The target is a YdhG-like domain-containing protein from Actinomycetes, possibly a single domain of it: MGDVDKILEKGGALTRQVHELLLELFPDAVLTADDENIGYGTTTGYKGLKFTVAPFSGYVRLGIAGGAALDDPANLMQGTGKVHRHLKVRSAGQLADPALRDLLAAALE

The starting binder is an antibody Fv: VH: QVQLQQWGAGLLKPSETLSLTCAVYGGSFEGYLWSWIRQPPGKGLEWIGEIDQSGSTNYNPSLKSRVTMSVDTSKNQFSLKVSSVTAADTAVYFCARFDLIEDRMDVWGKGTTVTVSS VL: QSVLTQPPSASGTPGQRVSISCSGSSSLGGLPGVWWYQQLPGTAPKLLIFSFEDRPSGVPDRFSGSKSGTSASLAISGLRSEDEADYYCAALDTSIGARVFGTGTKVTVL

Computed backbone of the complex, before any changes:
């Protein structure tokens, strides 16, 4: 928990808003952290991981485990891998987009 | 805190098999691809291939016929073999970790110089 | 087969801005992501930029990346003597599943 708090402090308001949205959608998340990322999963390991959050200058990088297999009609996701995707949240207004919430909910199924 | 330590024979004769090992300290094996990259003297970087914890590989097509990678998850190690070496295989060989979640090669070994005598 | 072309050299004086281009052959199609690496003499490469513009923790913000059409660019603002190094872009060639490094750029600080 201390390492999660360090990332939230570093990332400021937008990072905290993304964090709070993910906990709203995934209230039973098991939280992990390294130097750069908060992980949200069913377990502490890679297999159970659902989301990651990392603050960057001007945006929050929101990782979506298994995102390559998800429908993305609003073209919200980026990424080069075969399995995972991410998106970049640049403003709080993006968090109100129902397409984003639908995508995050689909990732949890 | 994750560190890669690599070792192997540094001097080979033509036709021998290059064999290098990389050990992973301070981190898990799952969630990553484990890579080998080489750099001939004075030249650029060349990706050799990658392996995951299940042993699934993907190799540079130009080297594929001579390259074998393996993993030993009980020791947190992965290895490279290049058969039938020639002077063209003289290079510094790096191991590296590719993070599947963050989509980046974030940790590198310090390199092992391999010289194939002419 | 796939080639990532970079200028062989670039130079500037301390405080100036240096840009390095990275262009893929048309056989690469779109570039779904580009990585940039710095290699100081005698050392392993160090990641500077991933996913075109993402900067890992600990990389100074004077390093920036961008995408324009089918090419990518690394910019170094406020050039410093310690920036003298070789710089490589990299990408995934999705048609063959192989990672490709650029031809490399030597940056000289005058």
């Amino acid at each position: 928990m201390g390492d999660v708090d360090k990332i939230l402090e570093k990332g400021g308001a937008l990072t905290r808003q993304v964090h709070e949205l993910l906990l709203e959608l995934f209230p039973d998340a098991v939280l992990t952290a390294d130097d750069e990322n908060i992980g949200y999963g069913t377990t502490t390991g890679y297999k159970g991981l659902k989301f990651t959050v990392a603050p960057f200058s001007g945006y929050v990088r929101l990782g979506i485990a298994g995102g390559a297999a998800l429908d993305d009609p609003a073209n919200l996701m980026q990424g080069t891998g075969k399995v995972h995707r991410h998106l970049k949240v640049r403003s709080a207004g993006q968090l109100a987009d129902p397409a984003l919430r639908d995508l995050l909910a689909a990732a949890l199924e | 805190q994750v560190q890669l330590q690599q070792w192997g024979a540094g001097l080979l004769k033509p036709s021998e098999t290059l064999s290098l090992t990389c050990a992973v300290y301070g981190g898990s094996f799952e969630g990553y691809l484990w890579s080998w990259i080489r750099q001939p003297p004075g030249k650029g970087l060349e990706w050799i291939g990658e392996i995951d914890q299940s042993g699934s590989t993907n190799y540079n097509p130009s080297l594929k016929s001579r390259v074998t990678m393996s993993v030993d998850t009980s020791k947190n190690q992965f290895s490279l073999k290049v058969s039938s070496v020639t002077a063209a295989d003289t290079a510094v060989y790096f191991c590296a970790r590719f993070d599947l979640i963050e989509d980046r090669m974030d940790v590198w070994g310090k390199g092992t110089t391999v010289t194939v005598s002419s | 087969q796939s080639v990532l072309t970079q200028p062989p050299s670039a130079s500037g004086t301390p405080g100036q801005r240096v840009s390095i281009s990275c262009s893929g052959s048309s056989s690469l199609g779109g570039l779904p992501g580009v990585w940039w690496y710095q290699q100081l003499p005698g050392t392993a490469p160090k990641l500077l930029i991933f996913s075109f513009e993402d900067r890992p923790s600990g990389v100074p913000d004077r390093f920036s990346g961008s995408k324009s059409g089918t090419s990518a660019s690394l910019a170094i603002s406020g050039l410093r003597s310690e920036d003298e190094a070789d710089y490589y872009c990299a990408a995934l060639d999705t048609s063959i599943g192989a990672r490709v490094f650029g031809t490399g750029t030597k940056v000289t600080v005058l």

The site spans helical residues Tyr46 and Lys47, strand residues Thr52, Phe56, Tyr59, Arg61, His86 and Lys88, and loops bearing Glu36, Asn37, Leu49, Gly79 to Gly81, His84 and Arg90. Binder residues are marked HC for the heavy chain or LC for the light chain, and unmarked residues belong to the target. Numbering is sequential along each chain. All structures here are computer models, and all effects on binding are predicted from them rather than measured.

Each round alters the incumbent, the best design so far, which at first is the starting Fv.

Round 1 combines LC P32V and LC D54F, which greatly decrease the binder's predicted affinity. In the incumbent, LC Pro32 rests against Thr80. LC Asp54 lies against Phe56 and Tyr59, hydrogen bonds to Tyr59 and forms salt bridges with Arg61 and Lys88. Phenylalanine cannot supply these polar bonds, but the variant has no reliable docked structure, and the two effects cannot be separated.

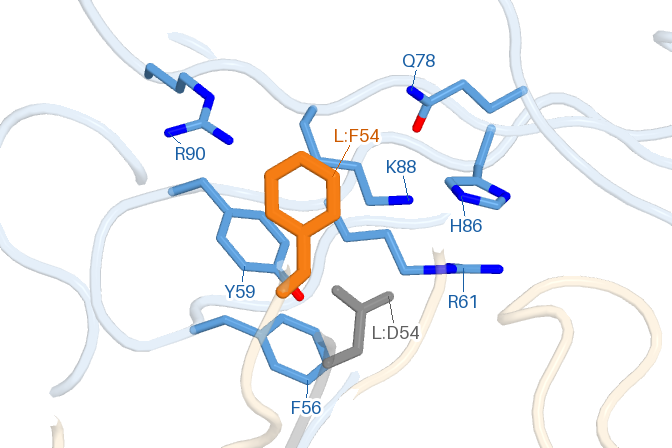
LC D54F near Phe56, Tyr59, Arg61 and Lys88, with the old side chain gray, the new one orange and target residues blue. In every panel, a dashed line is a polar contact in that particular model; a bond that most other predictions lack is treated as absent in the text.

In round 2, our model suggests that LC E53W severely hinders recognition of the target. LC Glu53, in CDR-L2, forms salt bridges with Lys88 and Arg90. Tryptophan is bulky and neutral, so it probably suits this basic patch poorly, although its placement is uncertain.

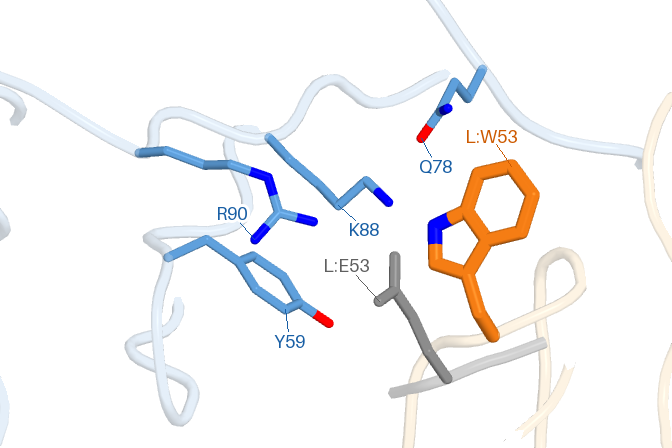
LC E53W with Tyr59, Gln78, Lys88 and Arg90 of the target.

Round 3 tries LC E53Q, which is expected to weaken the complex greatly. Glutamine has nearly the shape of glutamate and can still hydrogen bond, but it has no charge. No dependable binding geometry emerges, so we can only infer that Lys88 and Arg90 need a negative partner.

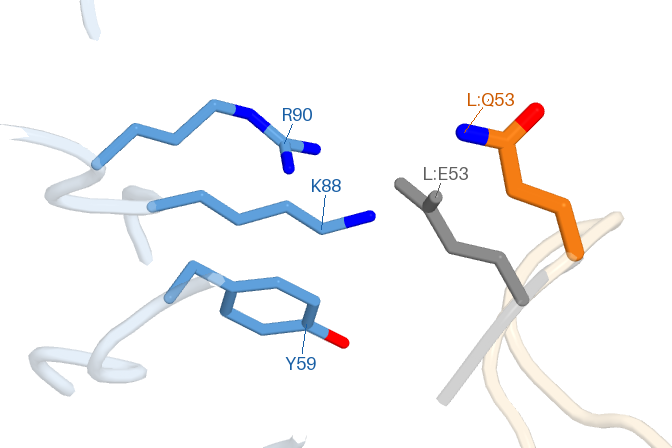
LC E53Q beside target residues Tyr59, Lys88 and Arg90.

In round 4, LC E53D seems to diminish predicted affinity sharply. Aspartate keeps the charge but is one methylene group shorter, and the variant again cannot be placed with confidence. Read together, the substitutions here suggest that the bridges to Lys88 and Arg90 depend on both charge and reach.

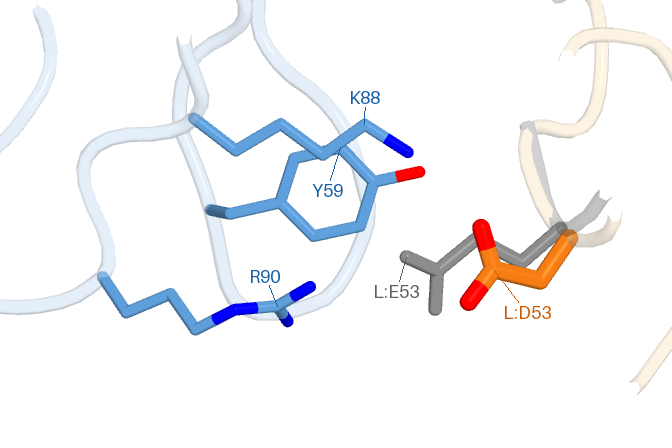
LC E53D laid onto the incumbent's pose, near Tyr59, Lys88 and Arg90.

Round 5 pairs HC L100G with HC R104L, and predicted affinity decreases greatly. Within CDR-H3, HC Leu100 only grazes Tyr46 and His84, whereas HC Arg104 forms a salt bridge with Glu36. Leucine cannot keep that bridge, and glycine may make the loop more flexible. Either could matter, and there is no trustworthy model of the new contacts.

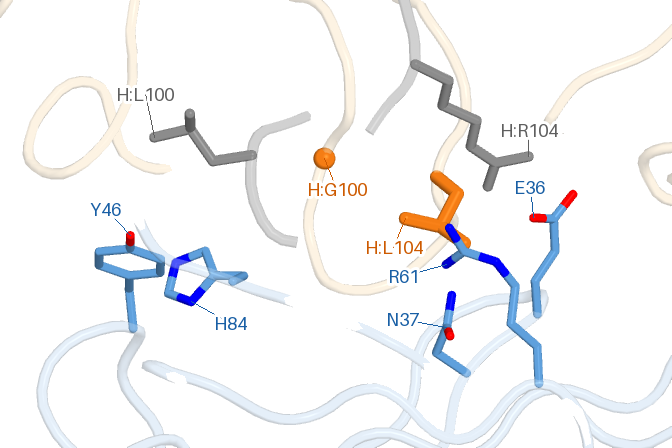
HC L100G and HC R104L superimposed on the incumbent's pose, with Glu36, Tyr46 and His84.

For round 6, the model suggests that HC D103Y strongly hinders recognition. HC Asp103 hydrogen bonds to both the backbone and the side chain of Thr80. Such bonds demand close geometry, which a long aromatic side chain is unlikely to reproduce. Where the tyrosine would settle is unresolved.

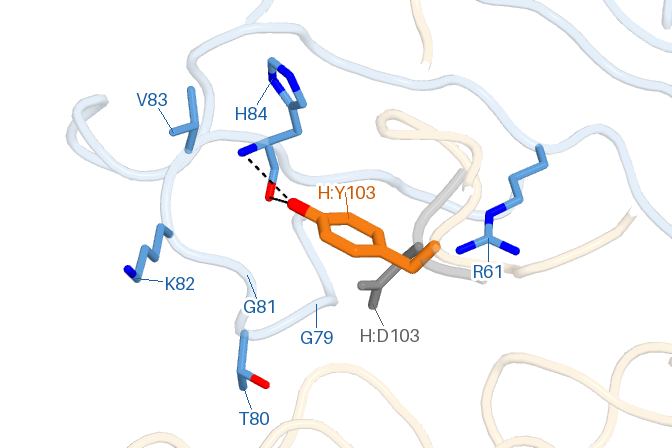
HC D103Y alongside Arg61 and the target segment from Gly79 to His84.

In round 7, LC P32Y is expected to weaken the complex, though less severely than the preceding changes. The proline touches Thr80 and, as a cyclic residue, restricts the backbone of CDR-L1. The modelled variant has no well-defined binding mode, but losing that compact, rigid contact is a plausible cost, and one that valine may share in round 1.

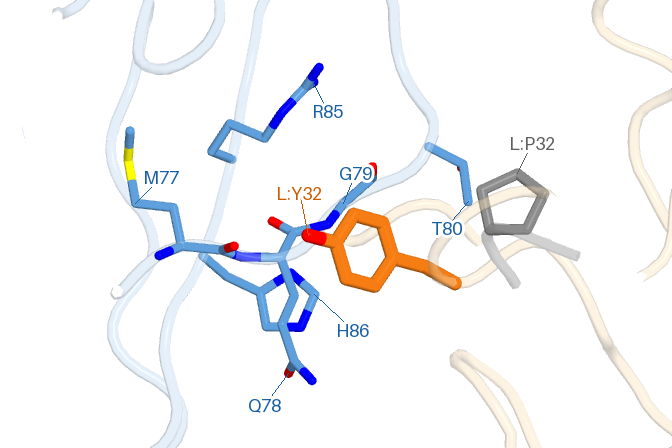
LC P32Y overlaid on the incumbent's pose, near Gln78, Gly79, Thr80 and His86.

Round 8 introduces LC D54N, which seems to diminish computed affinity greatly. Asparagine is about the size of aspartate and could in principle still hydrogen bond to Tyr59, but it cannot form salt bridges with Arg61 and Lys88. Its own contacts are uncertain, yet the comparison points to charge as the important property.

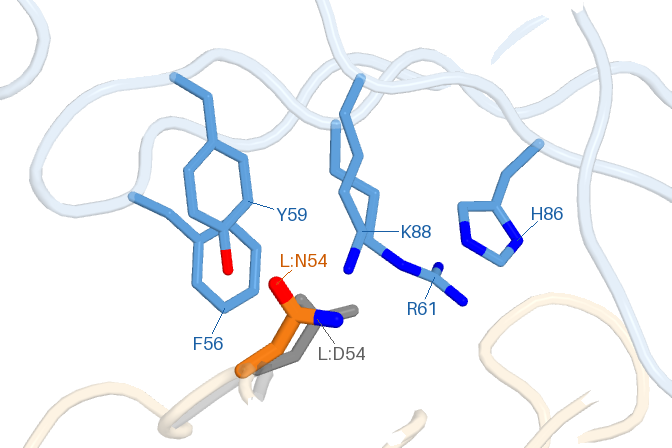
LC D54N laid onto the incumbent's pose, among Phe56, Tyr59, Arg61 and Lys88.

In round 9, the HC E102M change greatly increases the binder's predicted affinity. HC Glu102 hydrogen bonds to Asn37, but it also holds a negative charge close to Asp34 and Glu36. Methionine lies against Asn37 instead and preserves the backbone hydrogen bond with Arg61. Relief of charge repulsion probably outweighs the lost bond to Asn37, which shows why a polar contact must be judged together with its surroundings. This variant becomes the incumbent.

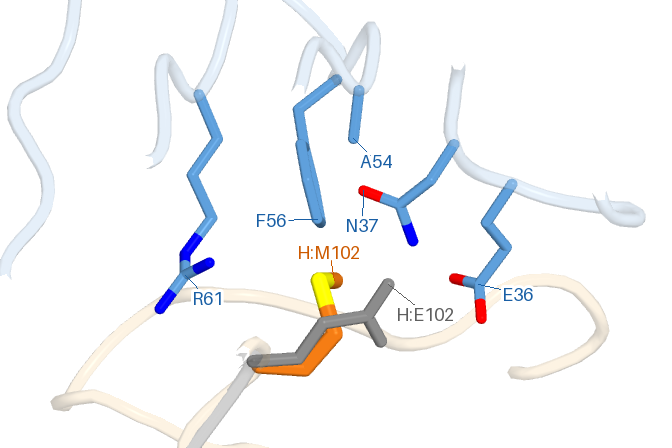
HC E102M with Glu36, Asn37, Phe56 and Arg61 of the target.

Round 10 adds HC E30D and HC R104S, and our model suggests that the pair hinders recognition. HC Asp30 stays against Tyr46, as the glutamate does. HC Ser104, however, loses the salt bridge to Glu36 and finds no lasting contact in its place. The lost bridge is the likelier cause, though neither change is tested alone, and both are discarded.

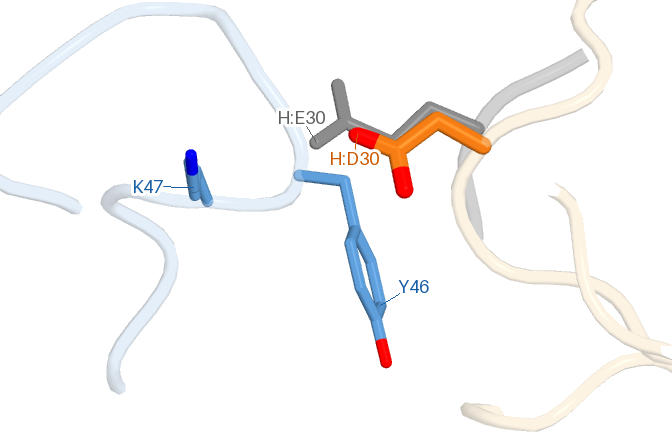
HC E30D next to target residues Tyr46 and Lys47.

In round 11, LC G97D is expected to leave the strength of the complex about the same. LC Gly97, in CDR-L3, has no consistent contact with the target, whereas the aspartate gains a salt bridge with Lys82. Pairing charges costs them some of their hydration, which may cancel the attraction here. The change is not kept.

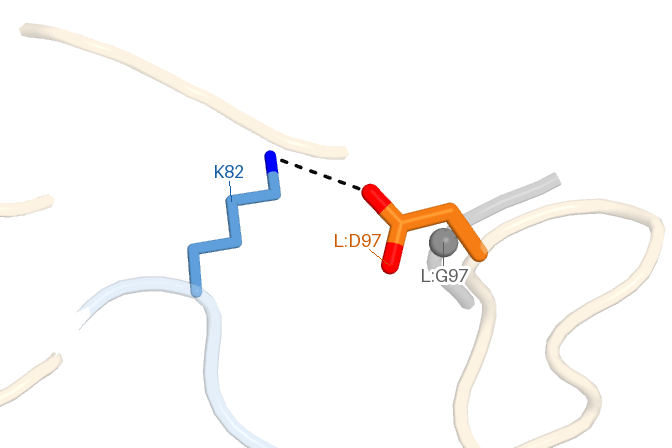
LC D97, from the LC G97D change, with the target's Lys82.

In round 12, LC D54I seems to diminish modelled affinity sharply. Isoleucine fits against Phe56, Tyr59 and Lys88 but gives up the hydrogen bond to Tyr59 and the salt bridges to Arg61 and Lys88. Elsewhere, HC Met102 gains contact with Phe56 and LC Ser57 gains a hydrogen bond to Glu36, without making up the loss. As with asparagine, the missing carboxylate is the likely explanation.

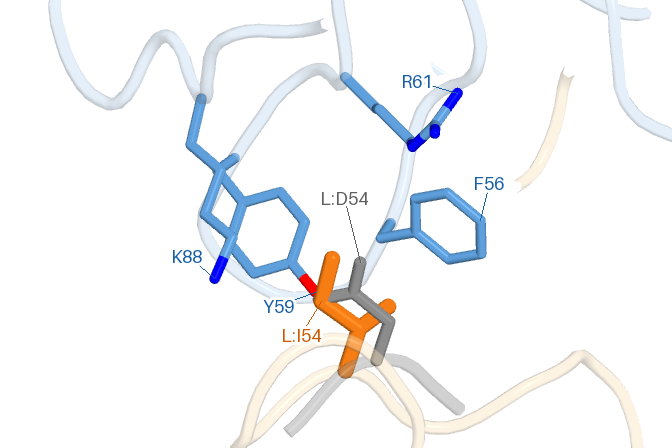
LC D54I among Phe56, Tyr59, Arg61 and Lys88 of the target.

Round 13 combines HC R104G and LC F50R, which decrease predicted affinity. HC Gly104 loses the bridge to Glu36. At the LC framework position, a phenylalanine resting on Phe56 becomes an arginine that pairs with Glu36 but sits near the similarly charged Arg61. Neighbors adjust as well: HC Asp103 loses a hydrogen bond to Thr80 and gains a salt bridge with Arg61, to which LC Ser51 now hydrogen bonds. The rearranged network appears to be a poor exchange, although neither change can be blamed individually.

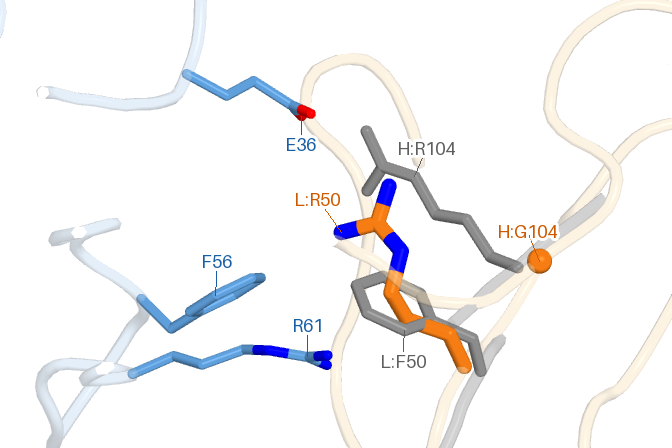
LC F50R and HC R104G with target residues Glu36, Phe56 and Arg61.

In round 14, the model suggests that HC S56T and LC T94P together enhance recognition. These positions lie in CDR-H2 and CDR-L3, and neither holds a persistent contact with the target before or after, so direct contacts do not explain the gain. Branched threonine and cyclic proline might steady their loops, but this is conjecture, and the credit cannot be divided. Both pass into the new incumbent.

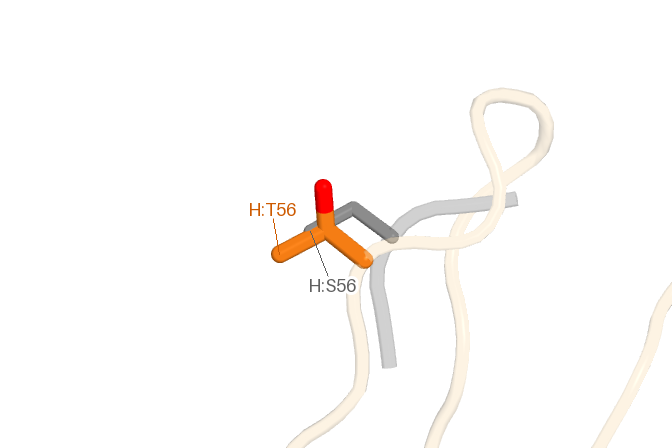
HC S56T, with no target residue close enough to be drawn.

Round 15 pairs LC E53W with LC D54V, which is expected to weaken the complex greatly. The changes remove the carboxylates that bridge to Arg61, Lys88 and Arg90, and no convincing bound arrangement is found. The outcome agrees with the single substitutions at both positions, and the incumbent stands.

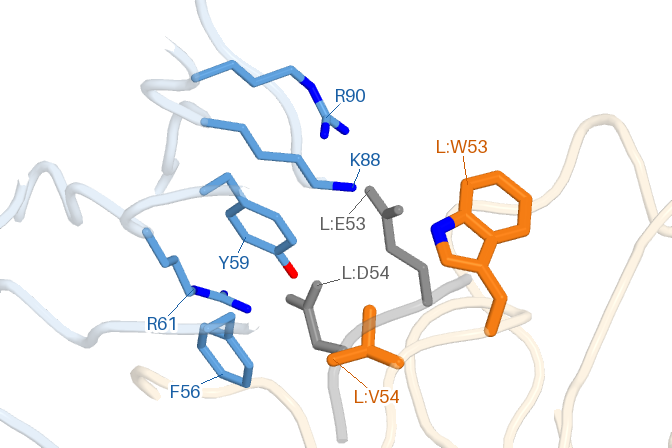
LC E53W and LC D54V near Phe56, Tyr59, Arg61, Lys88 and Arg90.

The best design overall is the incumbent from round 14, carrying HC S56T, HC E102M and LC T94P: VH: QVQLQQWGAGLLKPSETLSLTCAVYGGSFEGYLWSWIRQPPGKGLEWIGEIDQSGTTNYNPSLKSRVTMSVDTSKNQFSLKVSSVTAADTAVYFCARFDLIMDRMDVWGKGTTVTVSS VL: QSVLTQPPSASGTPGQRVSISCSGSSSLGGLPGVWWYQQLPGTAPKLLIFSFEDRPSGVPDRFSGSKSGTSASLAISGLRSEDEADYYCAALDPSIGARVFGTGTKVTVL

It is predicted to bind far better than the starting Fv, and its interface is modelled with confidence. HC Met102 retains the backbone hydrogen bond with Arg61, but its contact with Asn37 is no longer evident, which supports charge removal as its main contribution. Relative to the start, HC Glu30 also touches Lys47, LC Ser51 makes a backbone hydrogen bond with Lys88, and LC Leu92 rests on Thr80.

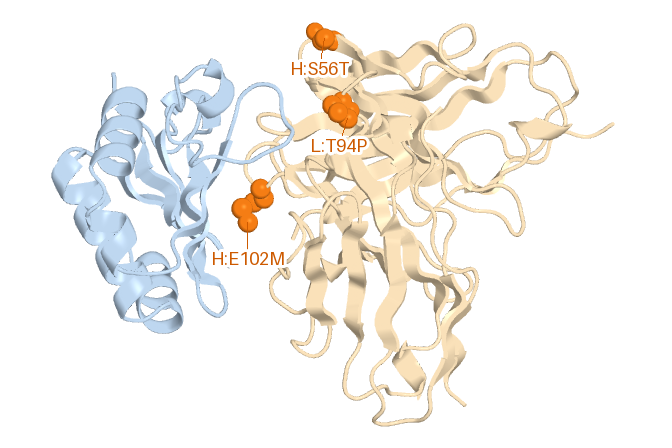
The whole final complex, with the target pale blue, the binder pale orange and the side chains changed by HC S56T, HC E102M and LC T94P as orange spheres.

For this target, the predictions favor an acidic pair in CDR-L2: glutamate at LC 53 to reach Lys88 and Arg90, and aspartate at LC 54 to engage Tyr59, Arg61 and Lys88. Around Thr80, they favor a hydrogen-bonding aspartate at HC 103 and a compact proline at LC 32. Near Asp34 and Glu36, they prefer neutral methionine at HC 102. Arginine at HC 104 and phenylalanine at LC 50 appear worth keeping, as do HC Thr56 and LC Pro94, though that evidence comes only from paired changes. HC Ile101, against Tyr46, Leu49, Thr52 and His84, and LC Trp35, against Thr80, supply nonpolar contacts whose importance is untested. The predictions argue against neutralizing either CDR-L2 acid, shortening LC Glu53, putting tyrosine at HC 103 or LC 32, and pointing a negative charge at the target's own acidic patch.